# A nanobody against a putative DNA polymerase III epsilon subunit

The target was the putative DNA polymerase III epsilon subunit from the Terrabacteria group.

Target sequence: MTRVVAVDVETASSDHRSMCAIGLSVLENGVLEEAFYSLIKPAANANHFEYFNTKVHGIHPKDVQDAPTLPEVYPTIKSLLESGIVVAHNAVFDVSVIKNCCLNTGCPVPKVTYFDSVPLSRRAFPLLVNHKLDTVARYLKIPLDHHHAGSDAYACLAIVAAAMAKYEMCDCETMLNYLKISLKRM

Starting nanobody, numbered sequentially along the chain: QVQLVETGGGLVQAGGSLRLSCAASGSTKSLQLMGWFRQAPGKEREFVATIQWYRGITYYADSVKGRFTISRDNGKNMVYLQMHSLKPEDTAIYYCAANYYTGDTDPSQMRYWGQGTQVTVSS

Predicted structure:
Amino acid sequence: MTRVVAVDVETASSDHRSMCAIGLSVLENGVLEEAFYSLIKPAANANHFEYFNTKVHGIHPKDVQDAPTLPEVYPTIKSLLESGIVVAHNAVFDVSVIKNCCLNTGCPVPKVTYFDSVPLSRRAFPLLVNHKLDTVARYLKIPLDHHHAGSDAYACLAIVAAAMAKYEMCDCETMLNYLKISLKRM
Amino acid sequence: QVQLVETGGGLVQAGGSLRLSCAASGSTKSLQLMGWFRQAPGKEREFVATIQWYRGITYYADSVKGRFTISRDNGKNMVYLQMHSLKPEDTAIYYCAANYYTGDTDPSQMRYWGQGTQVTVSS
Repeated sequence: MTRVVAVDVETASSDHRSMCAIGLSVLENGVLEEAFYSLIKPAANANHFEYFNTKVHGIHPKDVQDAPTLPEVYPTIKSLLESGIVVAHNAVFDVSVIKNCCLNTGCPVPKVTYFDSVPLSRRAFPLLVNHKLDTVARYLKIPLDHHHAGSDAYACLAIVAAAMAKYEMCDCETMLNYLKISLKRM
Repeated sequence: QVQLVETGGGLVQAGGSLRLSCAASGSTKSLQLMGWFRQAPGKEREFVATIQWYRGITYYADSVKGRFTISRDNGKNMVYLQMHSLKPEDTAIYYCAANYYTGDTDPSQMRYWGQGTQVTVSS
């Protein structure tokens, strides 16, 4: 039975090595749970915080001063990411940040199979003004504290669950095949 | 460095109530989880309740659901455990604990511990 894992990251700057928060949620056997949330202290070569990023997600340099570094919590993150099919809303961003942070810190790049919930949302809920996370979550009445990686990952996965319910499918891969949504590898 | 100080333990008769408090001080900005664990004589430390710092999501051990409530005072770095309908088997040293990430109730994964406060429930 396919487990689905949603991931969301926040970055301190436009540098994809600057992860400062990560959230993971898990959907398995109809149960959706938040599995992991941590602030991340970015590596010294990518620890500049841009004003716009902080304005969006509310994370300041002082908030991550004592946070774990990626290597310190990475075994847990890698295990979760490799435990099923991964999803993110605009997944190219999250995948790139994870890969670049792993390469920058010496963590092994995870073996991830993934898809993007944006195309899923577009096909499952086509009559929305756009398919941004907050728009889709509001339509589906999913509680969202937008730009918090834990809340965003949970909401992303709730969208997947809602699509599965719409198509009356209990297996995510079956739904993705039906909708012609391709899985990608990291 | 984070310091955790528990208060509120004591002796109470079965069926009674107690409220434990935990004050966190020091470098608390990065904490994501706080909670309570307990250890009875001759037993291993066990999970009681946790609360996620930002989202307020709570988890409880099955043995205390419906009787215990964990809460956080917004802005004071305080966590509370309200205990009702206490039983002799609740007798233990209660420890406050904290961590930098959520998603774990294993005592071995907690980063910071308080000194503990004794709760004794008499029959």

All structures and effects on binding described here came from computation, and none was measured in an experiment.

## CDR1 and the target's Asp66 loop

The first variant carried S30R and I57H. The binder's Ser30 lay against the target's Asp66 and Ala67 and hydrogen-bonded to their backbone and that of Asp63, while Ile57 in CDR2 only grazed the target's Glu34. By the score, the variant was far inferior to the starting design, which remained the template. It could not be placed reliably on the target. Arginine may have been too large for a site so near the target's backbone, though the histidine could also have contributed.

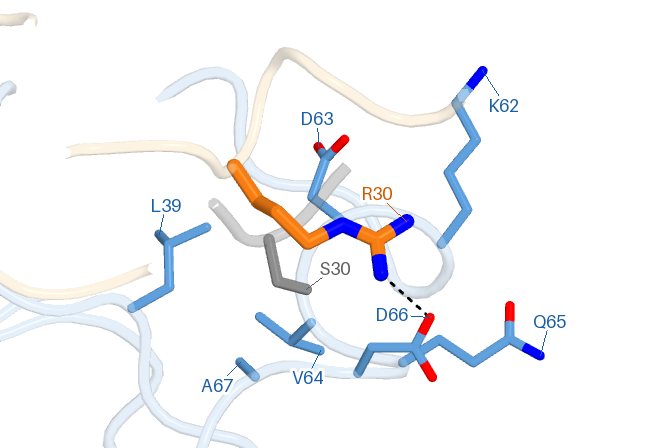
S30R near the target's Asp63, Asp66 and Ala67, with the old side chain gray, the new one orange and target residues blue. These views use one predicted model apiece and draw its polar contacts as dashes; the text goes by what most predictions agree on, which may be fewer bonds.

Next came Q32R and Y100F. Gln32 in CDR1 rested on the target's Tyr37, while Tyr100 in CDR3 touched the target's Asp66 and Pro68 and made a backbone hydrogen bond to Ser38. The model rated this variant much less likely to bind and found no dependable arrangement for it. Phenylalanine removes only a hydroxyl, whereas arginine adds length and charge, but their effects could not be separated.

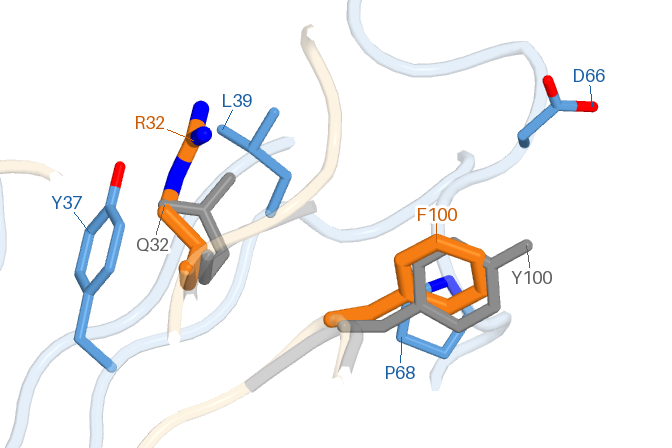
Y100F and Q32R with the target's Tyr37, Asp66 and Pro68.

## The target's strand and the region around His148

K29L, R55T and Y101T changed all three CDRs. Lys29 brushed the target's Leu39, Lys62 and Asp63. Arg55 formed a salt bridge with the target's Glu34, touched His148 and hydrogen-bonded to Ser151, and Tyr101 covered the target's Phe36, Ser38 and Val73. The result was far inferior by the score, and its position on the target was uncertain. Threonine supplies neither arginine's charge nor tyrosine's broad ring, so two anchors were probably weakened together.

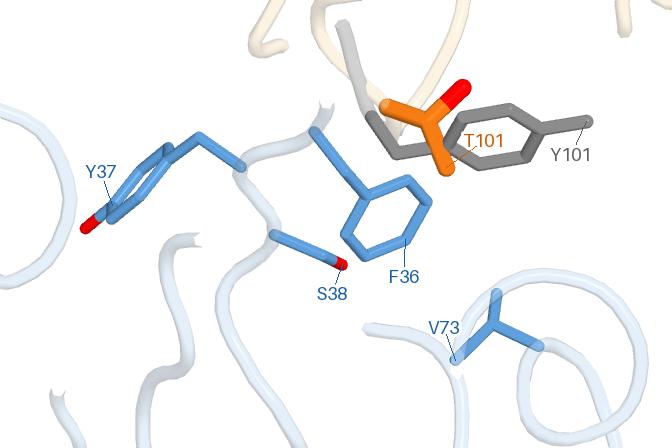
Y101T, laid onto the earlier design's pose, beside the target's Phe36, Ser38 and Val73.

R55Q and I57E replaced the binder's salt-bridge partner for the target's Glu34 and the isoleucine that skimmed the same residue. Binding became much less likely, by the model, and no trustworthy complex emerged. Removing a positive charge while adding a negative one near a glutamate could plausibly turn attraction into repulsion.

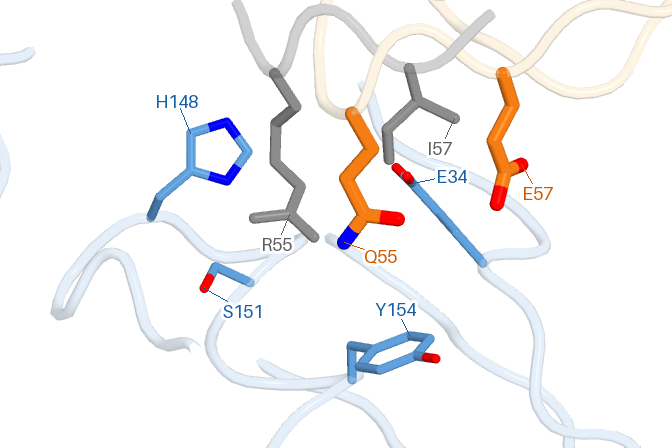
R55Q and I57E near the target's Glu34, His148 and Ser151.

## Side-chain size around Asp66 and Pro68

K29N, S30L and Y100H altered the lysine near the target's Lys62 and Asp63, the serine against its Asp66 loop and the tyrosine on its Pro68. The score placed this variant far below the template, with no well-defined binding position. Leucine at position 30 may have crowded the loop, although the other mutations could equally explain the loss.

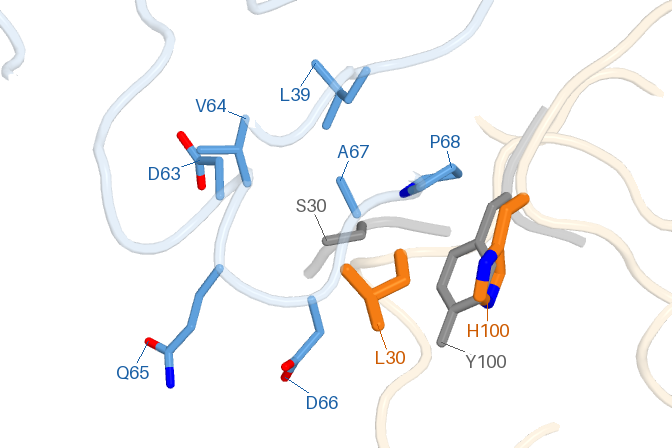
S30L and Y100H with the target's Asp66, Ala67 and Pro68.

Another variant paired S30A with Y54Q. Ser30 had been hydrogen-bonding to the target's backbone, and Tyr54 in CDR2 touched the target's Asp145 and His148, hydrogen-bonding to the former. This design was superior by the score and became the template. Ala30 still nestled against Asp66 and Ala67, while Gln54 made a hydrogen bond to His148. The serine's hydrogen bonds were evidently dispensable, suggesting that small size mattered more there, but either mutation could have produced the gain.

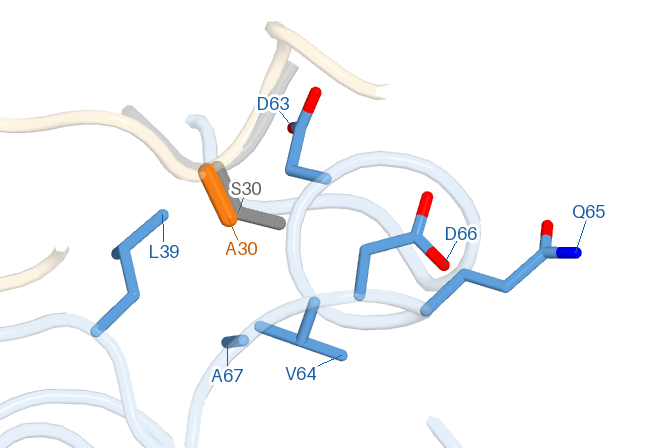
S30A beside the target's Asp63, Asp66 and Ala67.

S27N and Y101F followed. The binder's Ser27 touched and hydrogen-bonded to the target's Asp66, and Tyr101 lay over the target's Phe36, Ser38 and Val73. The model found the variant about as likely to bind as the template, which was kept. Asn27 and Phe101 both preserved their predecessors' contacts. At position 101, the ring therefore seemed to matter more than the hydroxyl.

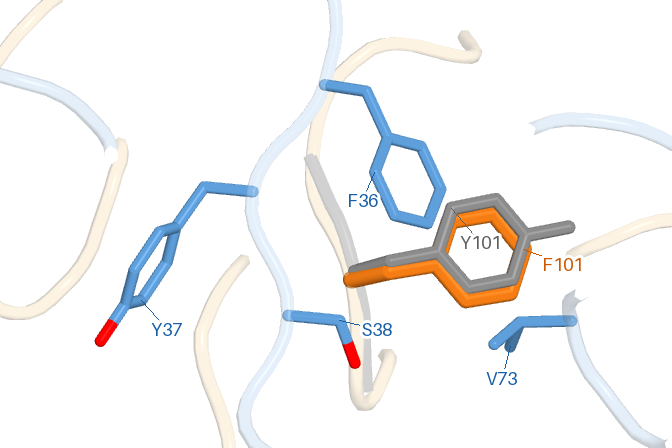
Y101F against the target's Phe36, Ser38 and Val73.

A30M and Y100V replaced the alanine against the target's Asp66 and Ala67 and the tyrosine that contacted its Pro68 and Ser38. The variant proved far inferior by the score. Met30 touched Asp66 but lost Ala67, and Val100 kept Pro68 but lacked the backbone hydrogen bond to Ser38. Methionine probably fitted the loop poorly, and valine offers less surface than an aromatic ring for covering a proline.

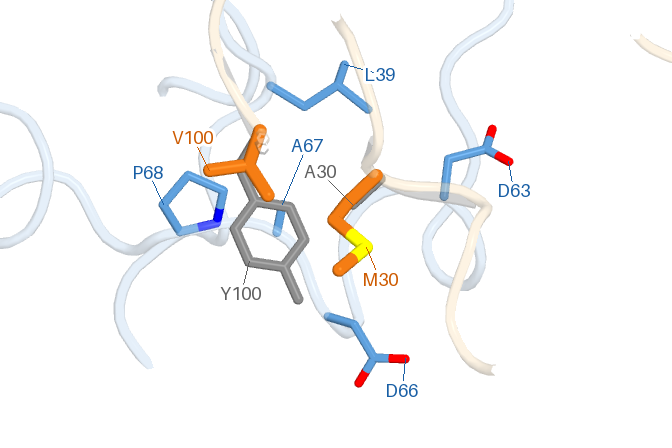
Y100V and A30M near the target's Asp66, Ala67 and Pro68.

## CDR3 along the strand edge

Y100L, T102V and G103Q all fell in CDR3. Tyr100 contacted the target's Pro68 and Ser38, and Gly103 just reached its Ala35. Thr102 paired backbone to backbone with the target's Tyr37 and made a further hydrogen bond to that residue's backbone. By the model, this variant was less likely to bind.

Leu100 kept Pro68 but lost the bond to Ser38. Val102 retained the backbone pairing and touched Tyr37, but without a hydroxyl it lost the additional hydrogen bond. Gln103 reached the target's Phe36, and the binder's Gln52 gained a hydrogen bond to Glu34, yet these additions apparently did not compensate.

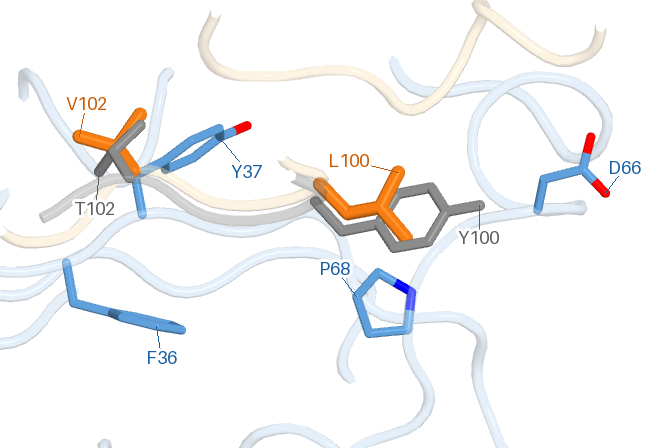
Y100L and T102V with the target's Phe36, Tyr37 and Pro68.

L31I, Y101W and Q109A were tried together. Neither Leu31 nor Gln109 had a lasting contact with the target, whereas Tyr101 covered its Phe36, Ser38 and Val73. The variant was more likely to bind, by the model, and all three mutations entered the template. Trp101 touched the same target residues, and Ile31 and Ala109 stayed out of steady contact. The larger ring may have covered this mostly nonpolar patch better, though indirect effects of the other mutations could not be excluded.

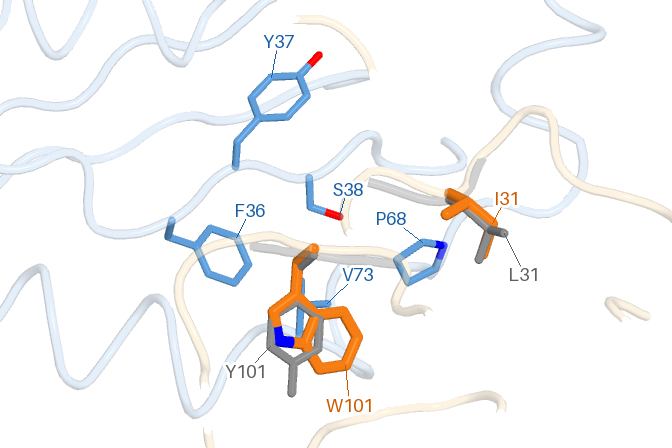
Y101W and L31I, with the target's Phe36, Ser38 and Val73.

## Charge and bulk from Glu34 to Asp66

A30D and I57R introduced opposite charges where the binder's Ala30 met the target's Asp66 and Ala67 and where Ile57 grazed its Glu34. The score judged the variant far inferior. Arg57 gained a salt bridge with Glu34, but Asp30 lost Ala67 and sat close to the negatively charged Asp66. Repulsion there probably outweighed any benefit from the new bridge.

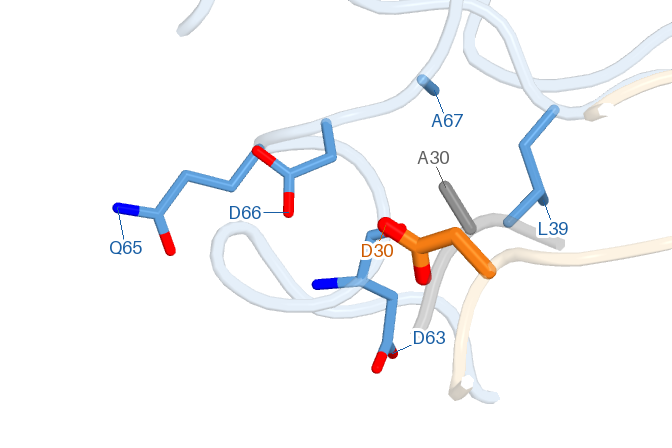
A30D near the target's Asp66 and Ala67.

The next mutations were Y59E, T102D and G103Y. The binder's Tyr59 and Gly103 lightly contacted the target's Glu33 and Ala35, respectively, while Thr102 hydrogen-bonded to its Tyr37. This variant was much less likely to bind, according to the model, which could not settle on a complex. Added negative charge near the target's glutamates, disturbed strand pairing and bulk in place of glycine were all plausible causes.

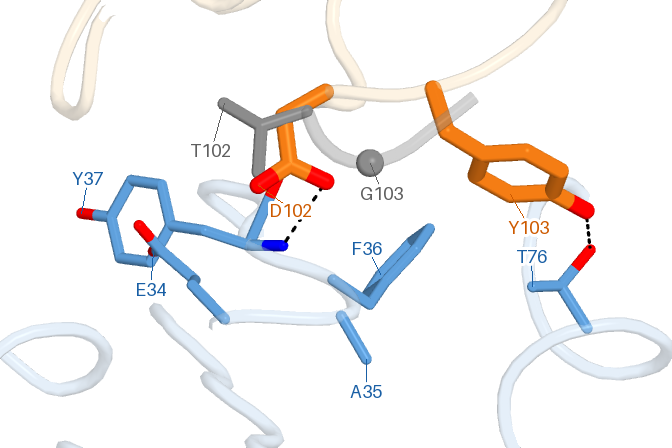
T102D and G103Y along the target's strand from Glu34 to Tyr37.

Q54K and W101L replaced a glutamine that only skimmed the target's His148 in this template and the tryptophan over its Phe36, Ser38 and Val73. The outcome was far inferior by the score, with no reliable placement. Leucine is hydrophobic but smaller and not flat, so the patch may have needed an aromatic ring specifically. The lysine's share of the loss remained unknown.

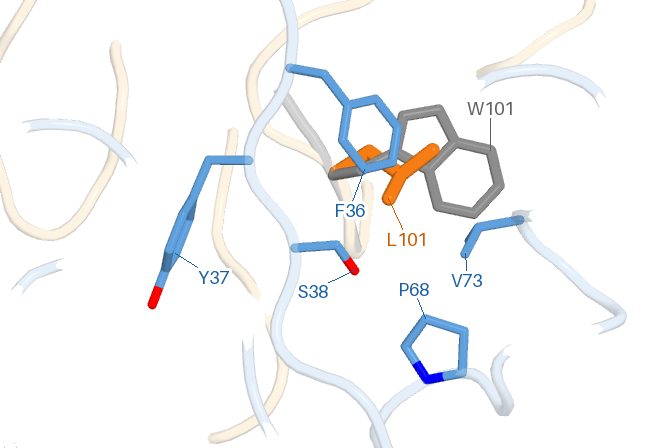
W101L, laid onto the earlier design's pose, by the target's Phe36, Ser38 and Val73.

S27V, R55S and Y100I formed another variant. Ser27 now lay just within reach of the target's Asp66, Arg55 bridged to its Glu34 and touched His148 and Ser151, and Tyr100 contacted its Pro68 and Ser38. The model made binding far less likely and left the nanobody's position unresolved. Losing both the arginine's charge and the tyrosine's ring was the most plausible explanation.

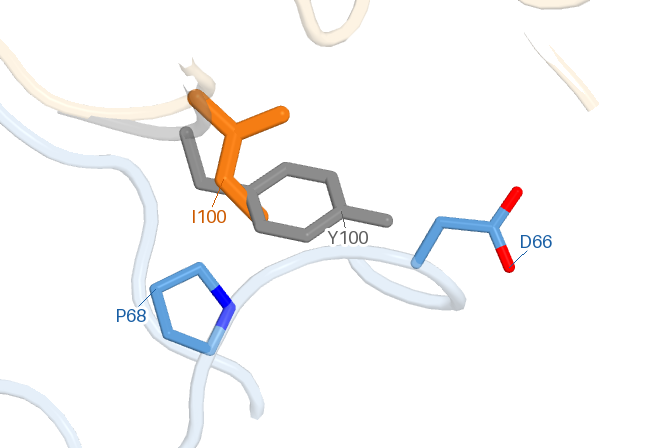
Y100I beside the target's Asp66 and Pro68.

## The helix carrying Lys62 and Asp63

In the variant with K29R and D104T, the replaced Lys29 had rested against the target's Lys62, bringing like charges together, while Asp104 had no persistent target contact. It was superior by the score and took over as the template. Arg29 touched both Lys62 and Asp63 and formed a salt bridge with the latter, probably helped by its long reach and broad charged tip. Thr104 made no steady contact, but removing a negative charge could also have helped.

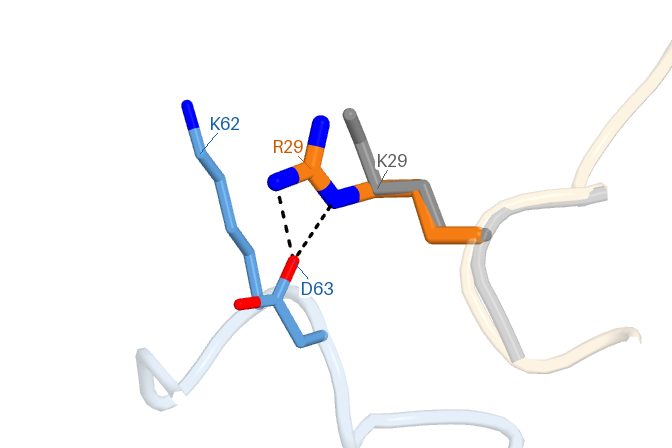
K29R with the target's Lys62 and Asp63.

R29K and Y100T then changed the arginine bridging to the target's Asp63 and the tyrosine resting on its Pro68. By the model, the variant was much less likely to bind. Lys29 lost the bridge and only brushed the target. Thr100 kept Pro68 and made a backbone hydrogen bond to Ser38, and the binder's Ala30 gained contact with Asp66. That Ser38 bond was thus not enough, and the missing bridge or ring probably mattered more.

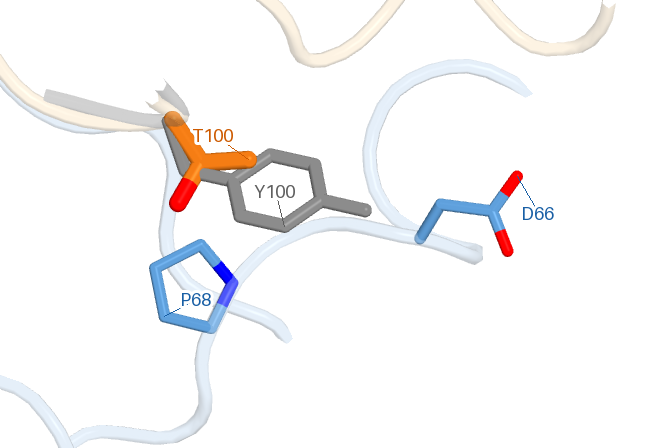
Y100T near the target's Asp66 and Pro68.

## Contacts at Glu34, Pro68 and Asp63

R55P and Y100W replaced the arginine engaging the target's Glu34, His148 and Ser151 and the tyrosine on its Pro68. The variant was inferior by the score. Pro55 merely grazed Glu34, while Trp100 kept Pro68 and also reached the target's Glu72. The binder's Gln54 switched its hydrogen bond from His148 to Asp145, and Ser27 gained one to Asp66. The lost arginine contacts could account for the decline, leaving tryptophan's own effect unclear.

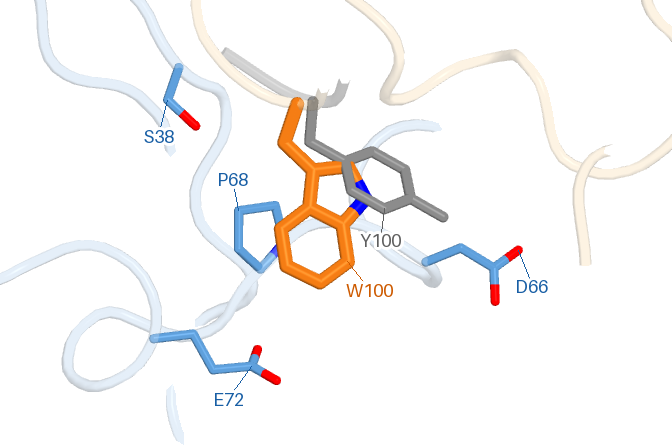
Y100W with the target's Asp66, Pro68 and Glu72.

R29H and G103M altered the arginine against the target's Lys62 and Asp63 and the glycine beside its Ala35. Binding was far less likely, by the model. His29 touched Lys62 but lost Asp63, while Met103 lay against the target's Glu34 and Ala35. Histidine, shorter and mostly uncharged, was probably a poor substitute for arginine, and methionine may have strained a loop that favored glycine.

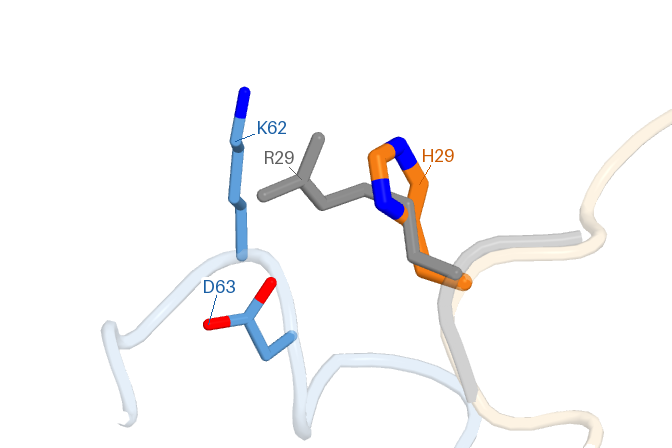
R29H beside the target's Lys62 and Asp63.

## The whole interface

The best design carried K29R, S30A, L31I, Y54Q, Y101W, D104T and Q109A. It was far superior to the starting nanobody by the score, and its interface was predicted with confidence.

Final sequence: QVQLVETGGGLVQAGGSLRLSCAASGSTRAIQLMGWFRQAPGKEREFVATIQWQRGITYYADSVKGRFTISRDNGKNMVYLQMHSLKPEDTAIYYCAANYWTGTTDPSAMRYWGQGTQVTVSS

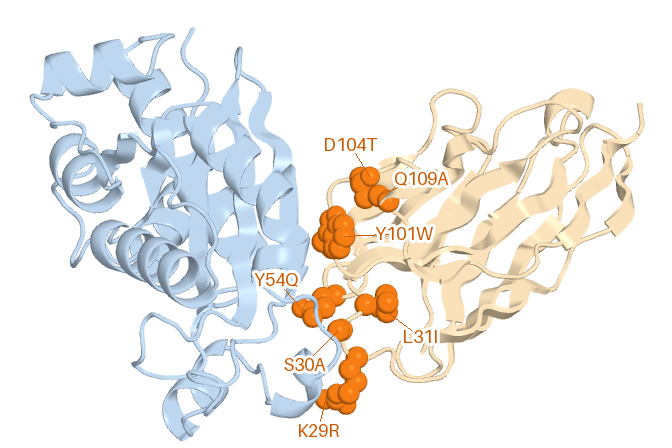
The final complex, with the target pale blue, the binder pale orange and side chains that differ from the start as orange spheres.

The predictions favored a CDR3 laid along the target's strand, with Tyr100 on Pro68, an aromatic residue at 101 over Phe36, Ser38 and Val73, and Thr102 hydrogen-bonded to the backbone of Tyr37. On either side, they favored arginines: at binder position 29 for the target's Asp63, and at 55 for its Glu34, His148 and Ser151. A small, uncharged residue at 30 suited the target's Asp66 loop, while the binder's Gln32 rested on Tyr37 and Gln54 hydrogen-bonded to His148.

The predictions disfavored bulk at binder positions 30 and 103, negative charge near the target's Asp66 or Glu34, nonaromatic residues at 100 or 101, and loss of either arginine. Because every variant combined mutations, these preferences were inferences from recurring patterns, with no single substitution tested alone.